The target is the bacterial small ribosomal subunit protein bS20.

Target sequence: MPNHKSAEKRERQNKIRNAVNTSNRTRLRSQIRSLRSVIAAGNASEAQTVLSQTVSIIDKAVQKGVLHRNTAARHKARLTVRVNAIAAK

Starting binder sequence: MEEEKEFLEEIIRKIEEFMEVVYKLIDYNEKNGDNPDAEDILYEILNELESLLKDAKKELKELQ

Computed backbone of the complex, before any changes:
């Protein structure tokens, strides 16, 4: 079961990527609202904290020189909107 | 140099921890309403974390 679930997740990811490319700008706000609803319903507020720490860790890695600035900037830019929007503070 | 390597290894472990949290949320969403908008953004986050992990592991090898 777990192996089949992983394969299903990968295939689902491919489908979602195609749909997101078509309407990403108009759906991002709805996606964030839906994710926050899932987190609240699942009583998973710690997930918000963990996800928000990702951007902070990227910033620290750049400051310490252990991650190239251009690489980190790309990841940070793509993650920040999604992660900060779901962070509960 | 060794301190930087160990710090990067810790970051990699934390990224893997973040990915596990995302996997659990995906599983929860599948079992509880199967919200496609939540699923979309969860997979987007997962994809970026996987890419970040790959880049971090490359940087670790360059610290040799």

All structures and binding effects described here come from computation, not from measurement.

## Mutant 1: Glu17 to Lys

Glu17, in the binder's first helix, has no lasting contact with the target. With Lys here, the mutant is predicted to bind worse, and no reliable placement on the target emerges. The contacts offer no explanation, but bS20 is rich in Lys and Arg, so turning a negative charge positive may weaken the overall attraction.

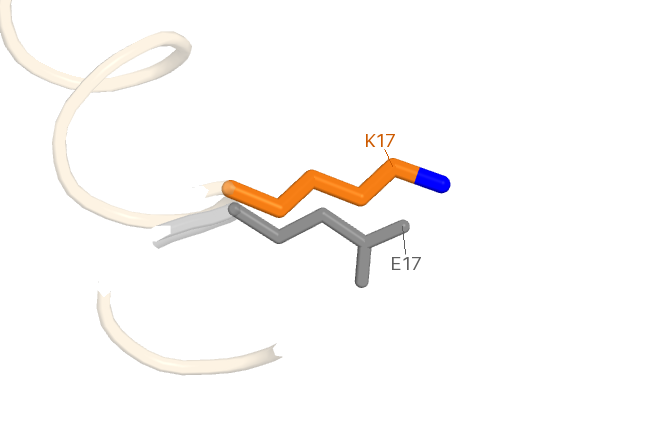
Glu17 to Lys, with no target residue near enough to draw; close-ups show the old side chain in gray, the new one in orange and target residues in blue. Throughout, dashed lines are the polar contacts of just the one model drawn; the text follows the consensus of the predictions, so the two can differ.

## Mutant 2: Tyr28 to Lys

Late in the first helix, Tyr28 rests against the target's Val38, Ala41 and Gly42 and hydrogen-bonds to the backbone of Ala41. Substituting Lys is expected to hurt. Again the binder's position becomes uncertain. A flexible, charged chain is probably a poor replacement for a broad ring over these small, nonpolar residues.

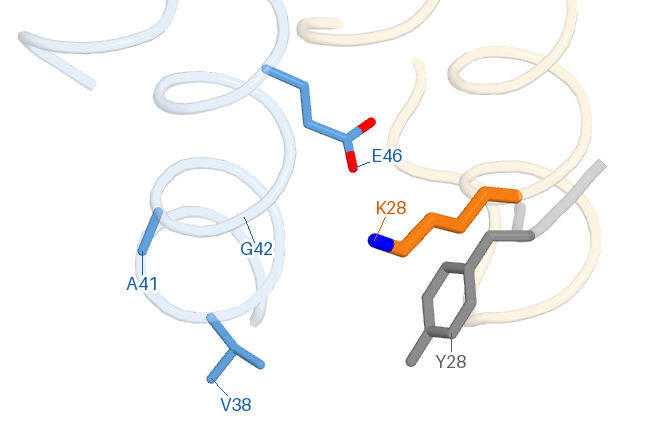
Tyr28 to Lys, with the target's Val38, Ala41, Gly42 and Glu46.

## Mutant 3: Phe7 to Ile

Phe7, early in the first helix, lies against the target's Lys60, Lys64 and Val66. The Ile mutant comes out far ahead in the prediction and becomes the best design so far.

Ile7 keeps both lysines and exchanges Val66 for Ala61 as the binder shifts. The binder's Glu3 gains a salt bridge to the target's Lys64, and its Lys14 reaches Gln53 and Thr54. Ile11 loses the target's Ala61, Tyr28 loses Gly42, and Asn29 loses Val38. The smaller side chain probably lets the helix settle more snugly here, suggesting that fit matters more than bulk.

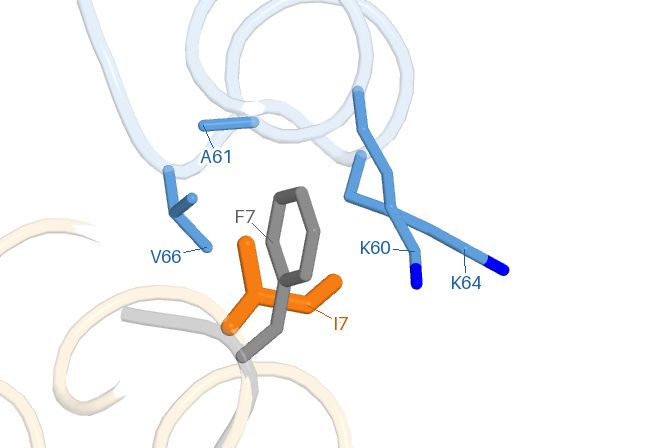
Phe7 to Ile, with the target's Lys60, Ala61, Lys64 and Val66.

## Mutant 4: Ile11 to Leu

One turn along, Ile11 touches the target's Ile57. Leu is superior by the score, so the best design so far now carries Ile7 and Leu11.

Leu11 touches the same Ile57, and the only added contact is a distant one, between the binder's Tyr28 and the target's Ala41. The contacts say little about the gain. Leu favors a helix more than Ile does, and its shape may fit this hydrophobic spot better.

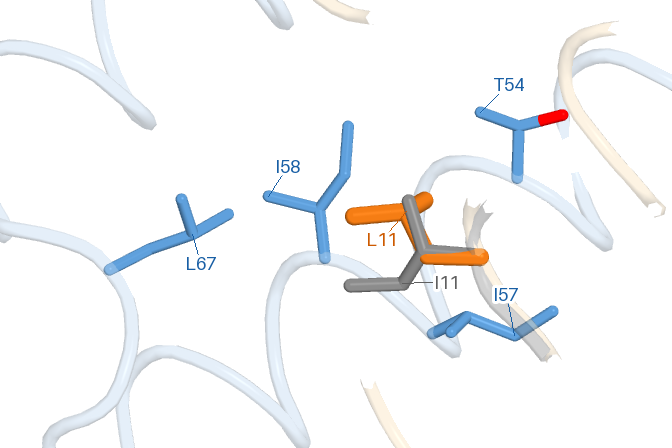
Ile11 to Leu, with the target's Thr54, Ile57, Ile58 and Leu67.

## Mutant 5: Glu3 to Lys

Near the binder's N-terminus, Glu3 leans on the target's Lys64 and forms a salt bridge with it. Reversing the charge leaves the mutant far behind in the prediction. Lys3 holds no contact, and the binder docks differently. Repulsion has probably replaced an attraction that secured this end of the helix.

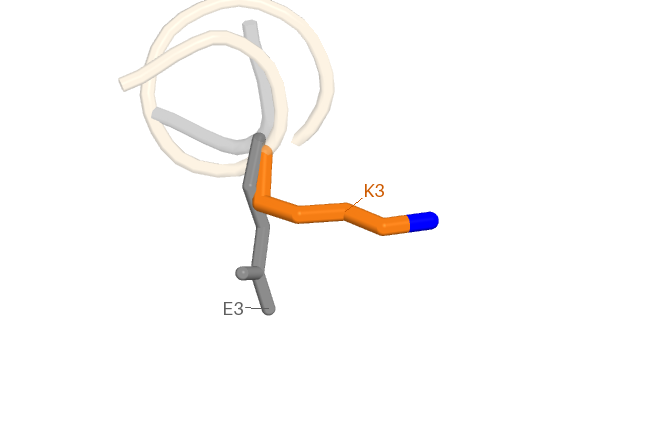
Glu3 to Lys, with no target residue close enough to be shown.

## Mutant 6: Glu59 to Lys

Glu59, late in the second helix, only brushes the target's loop at Val66, Leu67 and His68. The Lys mutant is predicted to bind much worse. The binder takes up another position, with Lys59 making no stable contact. So faint an original contact hardly explains the loss, and adding positive charge against a basic target may again be the cause.

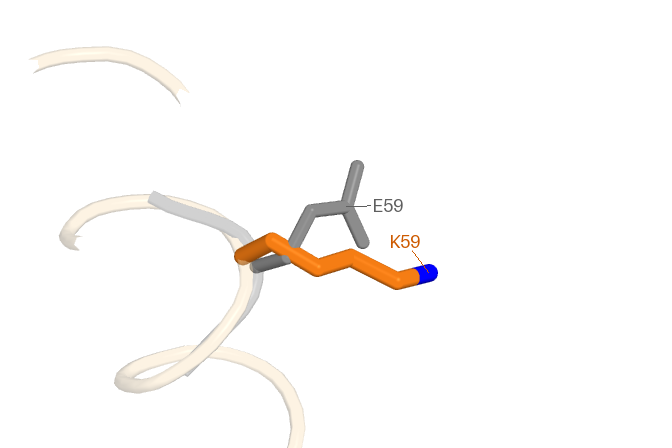
Glu59 to Lys, shown without any nearby target residue.

## Mutant 7: Leu25 to Met

In the first helix, Leu25 sits against the target's Asn43. Met makes no clear difference to the prediction, so Leu stays. Met25 also reaches the target's Ala47 and Ile86, but the binder shifts, parting its Tyr28 from Ala41 and its Tyr43 from Ile16. The gains and losses may simply cancel.

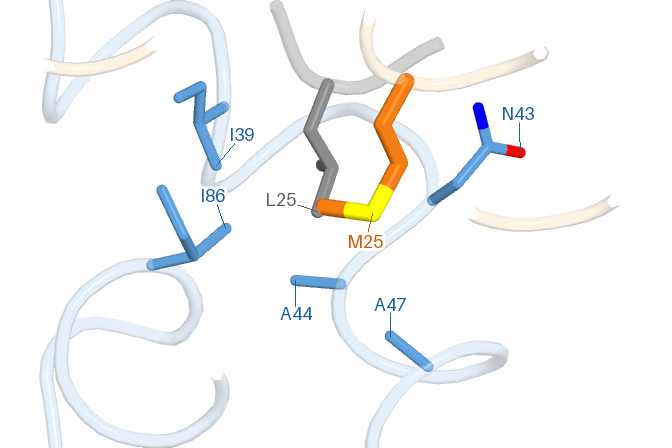
Leu25 to Met, with the target's Ile39, Asn43, Ala44, Ala47 and Ile86.

## Mutant 8: Asp27 to Glu

Asp27, also in the first helix, has no persistent partner on the target. The Glu mutant comes out level and is not kept. Glu27 finds no partner either, although the binder's Tyr28 picks up the target's Val38. Lengthening an unengaged side chain while keeping its charge presumably changes little.

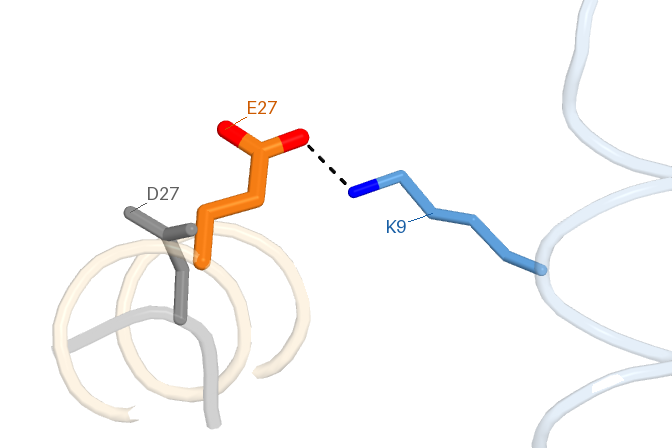
Asp27 to Glu, with the target's Lys9.

## Mutant 9: Tyr43 to His

The binder's Tyr43, in the second helix, touches the target's Ile16. His is expected neither to help nor to hurt, and Tyr remains. His43 does not hold on to the target, while the binder's Tyr28 trades Ala41 for Val38. The Ile16 contact therefore seems to contribute little.

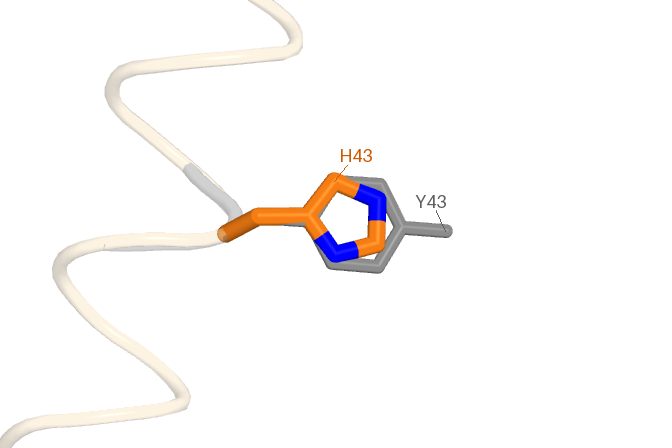
Tyr43 to His, with no target residue within drawing range.

## Mutant 10: Lys24 to Arg

From the first helix, Lys24 forms a salt bridge with the target's Glu46. By the score, Arg is about equal, so Lys is retained. Arg24 makes the same bridge, and the binder's Tyr28 adds a contact with Val38. Either positive side chain appears to suit this acidic spot on an otherwise basic target.

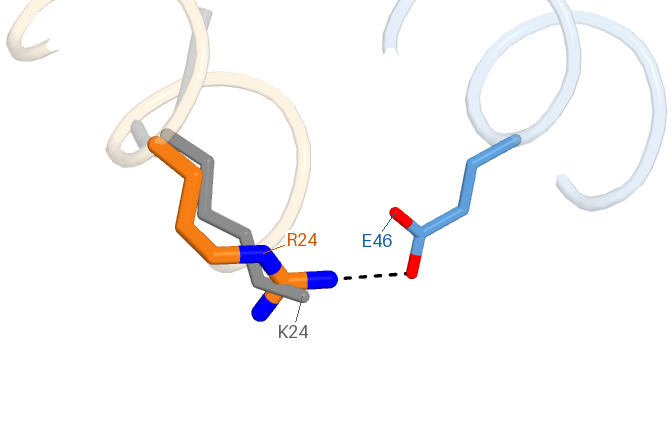
Lys24 to Arg, with the target's Glu46.

## Mutant 11: Phe18 to Met

Midway along the first helix, Phe18 nestles among the target's Val50, Leu51, Thr54 and Val83. The Met mutant is inferior by the score.

Met18 keeps Val50 and Leu51 but loses Thr54 and Val83. The salt bridge from the binder's Glu10 to Lys60 also goes, though its Asn35 gains a hydrogen bond to Ser37. The ring probably fills this space between two target helices in a way that slender Met cannot.

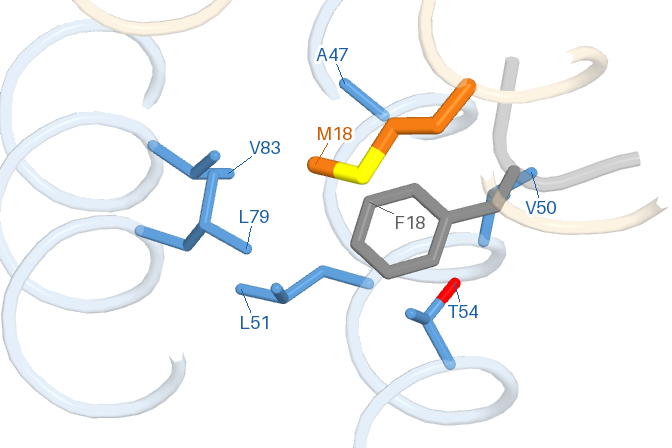
Phe18 to Met, with the target's Ala47, Val50, Leu51, Thr54, Leu79 and Val83.

## Mutant 12: Leu49 to His

Leu49, in the middle of the second helix, meets the target's Leu79. Putting His here is expected to hurt badly. His49 has no regular contact, and the binder adopts a different orientation. A polar ring likely disrupts the hydrophobic pairing of the two leucines, and it may also disturb the packing between the binder's own helices.

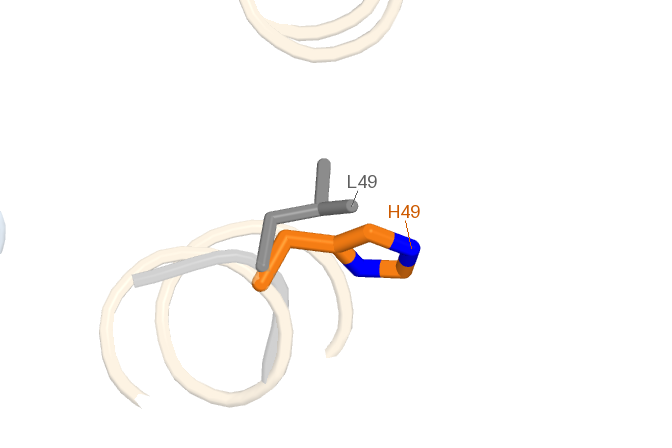
Leu49 to His, with no target residue near enough to appear.

## Mutant 13: Pro36 to Glu

At the start of the second helix, the binder's Pro36 just grazes the target's Arg27. With Glu, the design falls far behind in the prediction.

The binder sits differently, with Glu36 touching the target's Arg33 and Arg36 and forming a salt bridge to Arg33. A new salt bridge is thus no guarantee of progress. Proline's rigidity may matter for shaping the turn into this helix, or the new charge may favor a poorer arrangement.

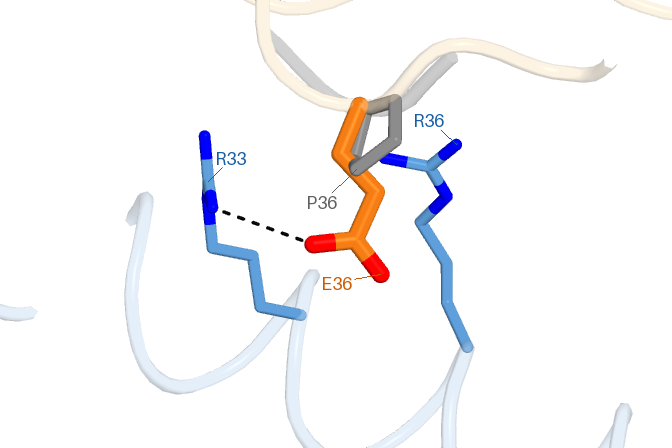
Pro36 to Glu, with the target's Arg33 and Arg36.

## Mutant 14: Glu4 to Ile

Glu4, early in the first helix, rests on Val66 in the target's loop. The Ile mutant is predicted to bind far worse. Although Ile might seem a natural partner for valine, Ile4 makes no lasting contact and the binder docks another way. Glu may matter for its charge, which suits both the basic target and the N-terminal end of a helix.

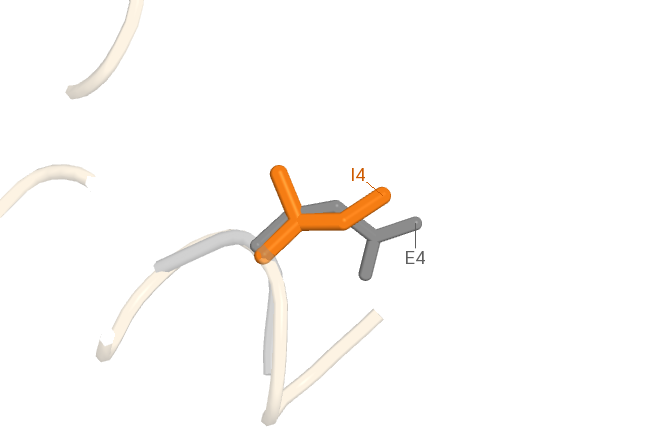
Glu4 to Ile, drawn with no target residue close by.

## Mutant 15: Asn35 to His

Asn35, in the loop joining the binder's helices, touches the target's Val38. The prediction is essentially unchanged with His, and Asn stays. His35 makes the same contact, suggesting that either polar side chain can serve at this edge of the interface.

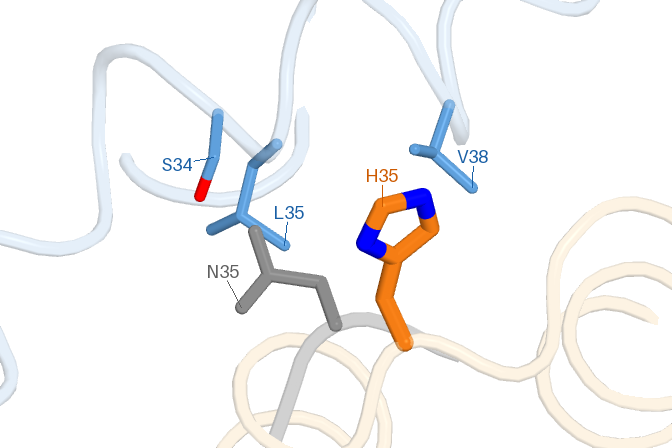
The binder's Asn35 to His, with the target's Ser34, Leu35 and Val38.

## Mutant 16: Glu50 to Phe

The binder's Glu50, in the second helix, lies against the target's Lys9 and forms a salt bridge with it. Phe comes out about even and is not adopted.

Phe50 has no stable contact, and the binder shifts. Its Glu10 and Lys24 lose their salt bridges to Lys60 and Glu46, and its Glu17 leaves the target's Val50. That the prediction holds up suggests these links count for less than a contact map implies.

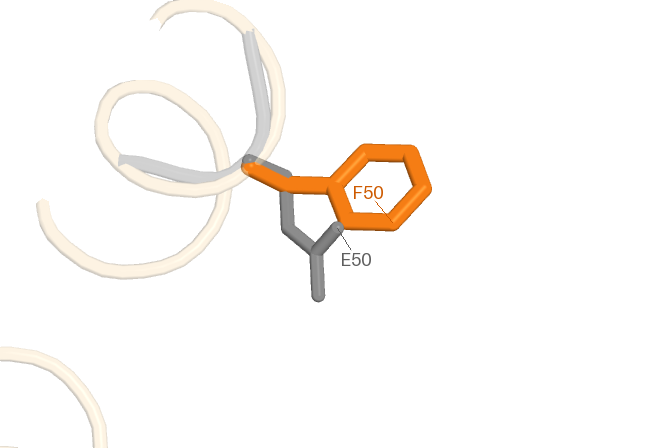
Glu50 to Phe, with no target residue close enough to draw.

## Mutant 17: Glu4 to Arg

This substitution returns to Glu4 and its contact with the target's Val66. Arg proves far inferior by the score. Like Ile, it fails to engage the target, and the binder ends up placed differently. Since a hydrophobic and a positive replacement both fare poorly, the loss of Glu itself, perhaps its negative charge, is the likeliest common cause.

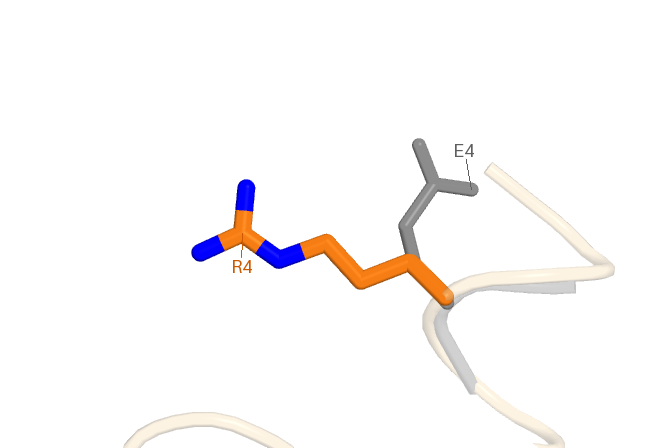
Glu4 to Arg, with no target residue in range.

## Mutant 18: Glu50 to Leu

Here Leu replaces the binder's Glu50, the salt-bridge partner of the target's Lys9. No real effect on binding is predicted, and Glu is kept. Leu50 makes no steady contact, while the binder's Tyr28 gains Val38. Together with the Phe mutant, this suggests that the bridge to Lys9 is dispensable.

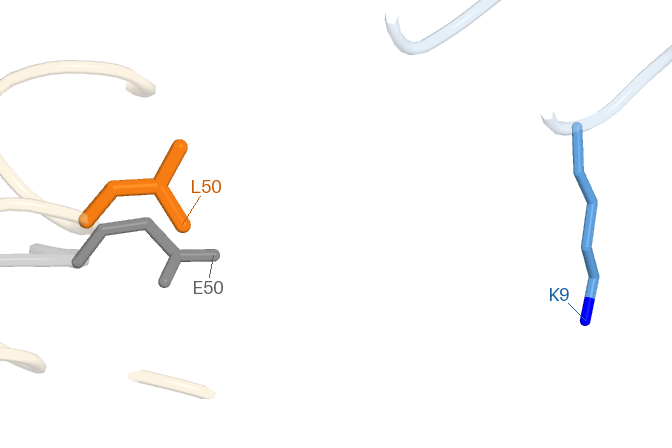
Glu50 to Leu, with the target's Lys9.

## Mutant 19: Val21 to Tyr

Val21, in the first helix, fits against the target's Glu46, Ala47 and Val50. The Tyr mutant comes out a long way behind in the prediction.

Tyr21 touches the target's Asn43, Glu46 and Ala47 and hydrogen-bonds to the backbone of Asn43 and Ala47, but loses Val50. The binder's Tyr28 and Ile45 gain Val38 and Ile86, while its Glu17 loses Val50, Phe18 loses Val83, and Lys24 loses its bridge to Glu46. The large ring probably wedges the helix out of its close fit, at a cost the hydrogen bonds cannot repay.

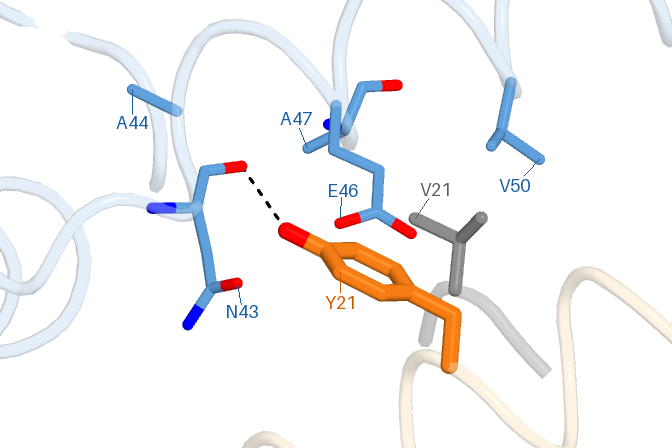
Val21 to Tyr, with the target's Asn43, Ala44, Glu46, Ala47 and Val50.

## What this target wants

The best design overall is mutant 4, carrying Phe7 to Ile and Ile11 to Leu. It is predicted to bind far better than the starting design, with an interface modelled with high confidence.

Final binder sequence: MEEEKEILEELIRKIEEFMEVVYKLIDYNEKNGDNPDAEDILYEILNELESLLKDAKKELKELQ

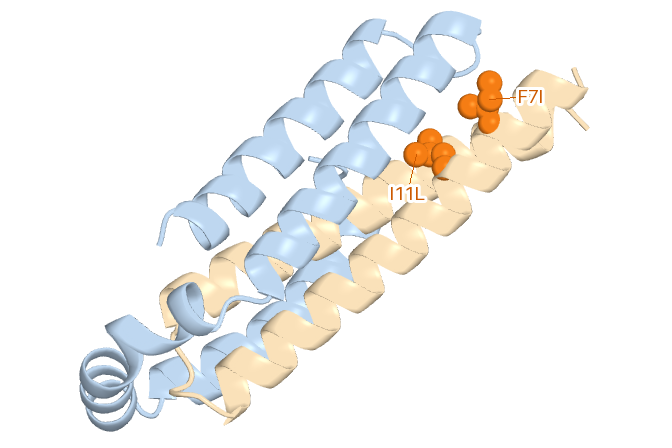
The whole final complex, with the target in pale blue, the binder in pale orange and the side chains that differ from the start as orange spheres.

The predictions favor a hydrophobic stripe on the binder's first helix, with each side chain sized to its site. Position 7 prefers compact Ile by the target's Ala61, and position 11 prefers Leu against Ile57. Position 18 prefers aromatic Phe between Val50 and Val83, and position 21 small Val by Ala47. Tyr28, near the target's Ala41, is favored over Lys, though this was tested only in the starting design.

On the second helix, the predictions favor hydrophobic Leu49 against the target's Leu79, with Pro36 at the helix start. The binder's Ile41, Leu42, Ile45 and Leu52 extend the nonpolar surface, and its Glu44, Glu48 and Asp55 meet the target's Arg82, Arg78 and His75, but none of these was varied.

Around this core, the predictions favor keeping Glu at binder positions 3, 4, 17 and 59, where every positive replacement fares worse, while Lys or Arg suits position 24 opposite the target's Glu46. Positions 25, 27, 35, 43 and 50 tolerate the substitutions tried. The changes to avoid are reversing those four negative charges, crowding positions 7 or 21, slimming position 18 and making position 49 polar. An added hydrogen bond or salt bridge is not expected to help if it disturbs the fit of the helices.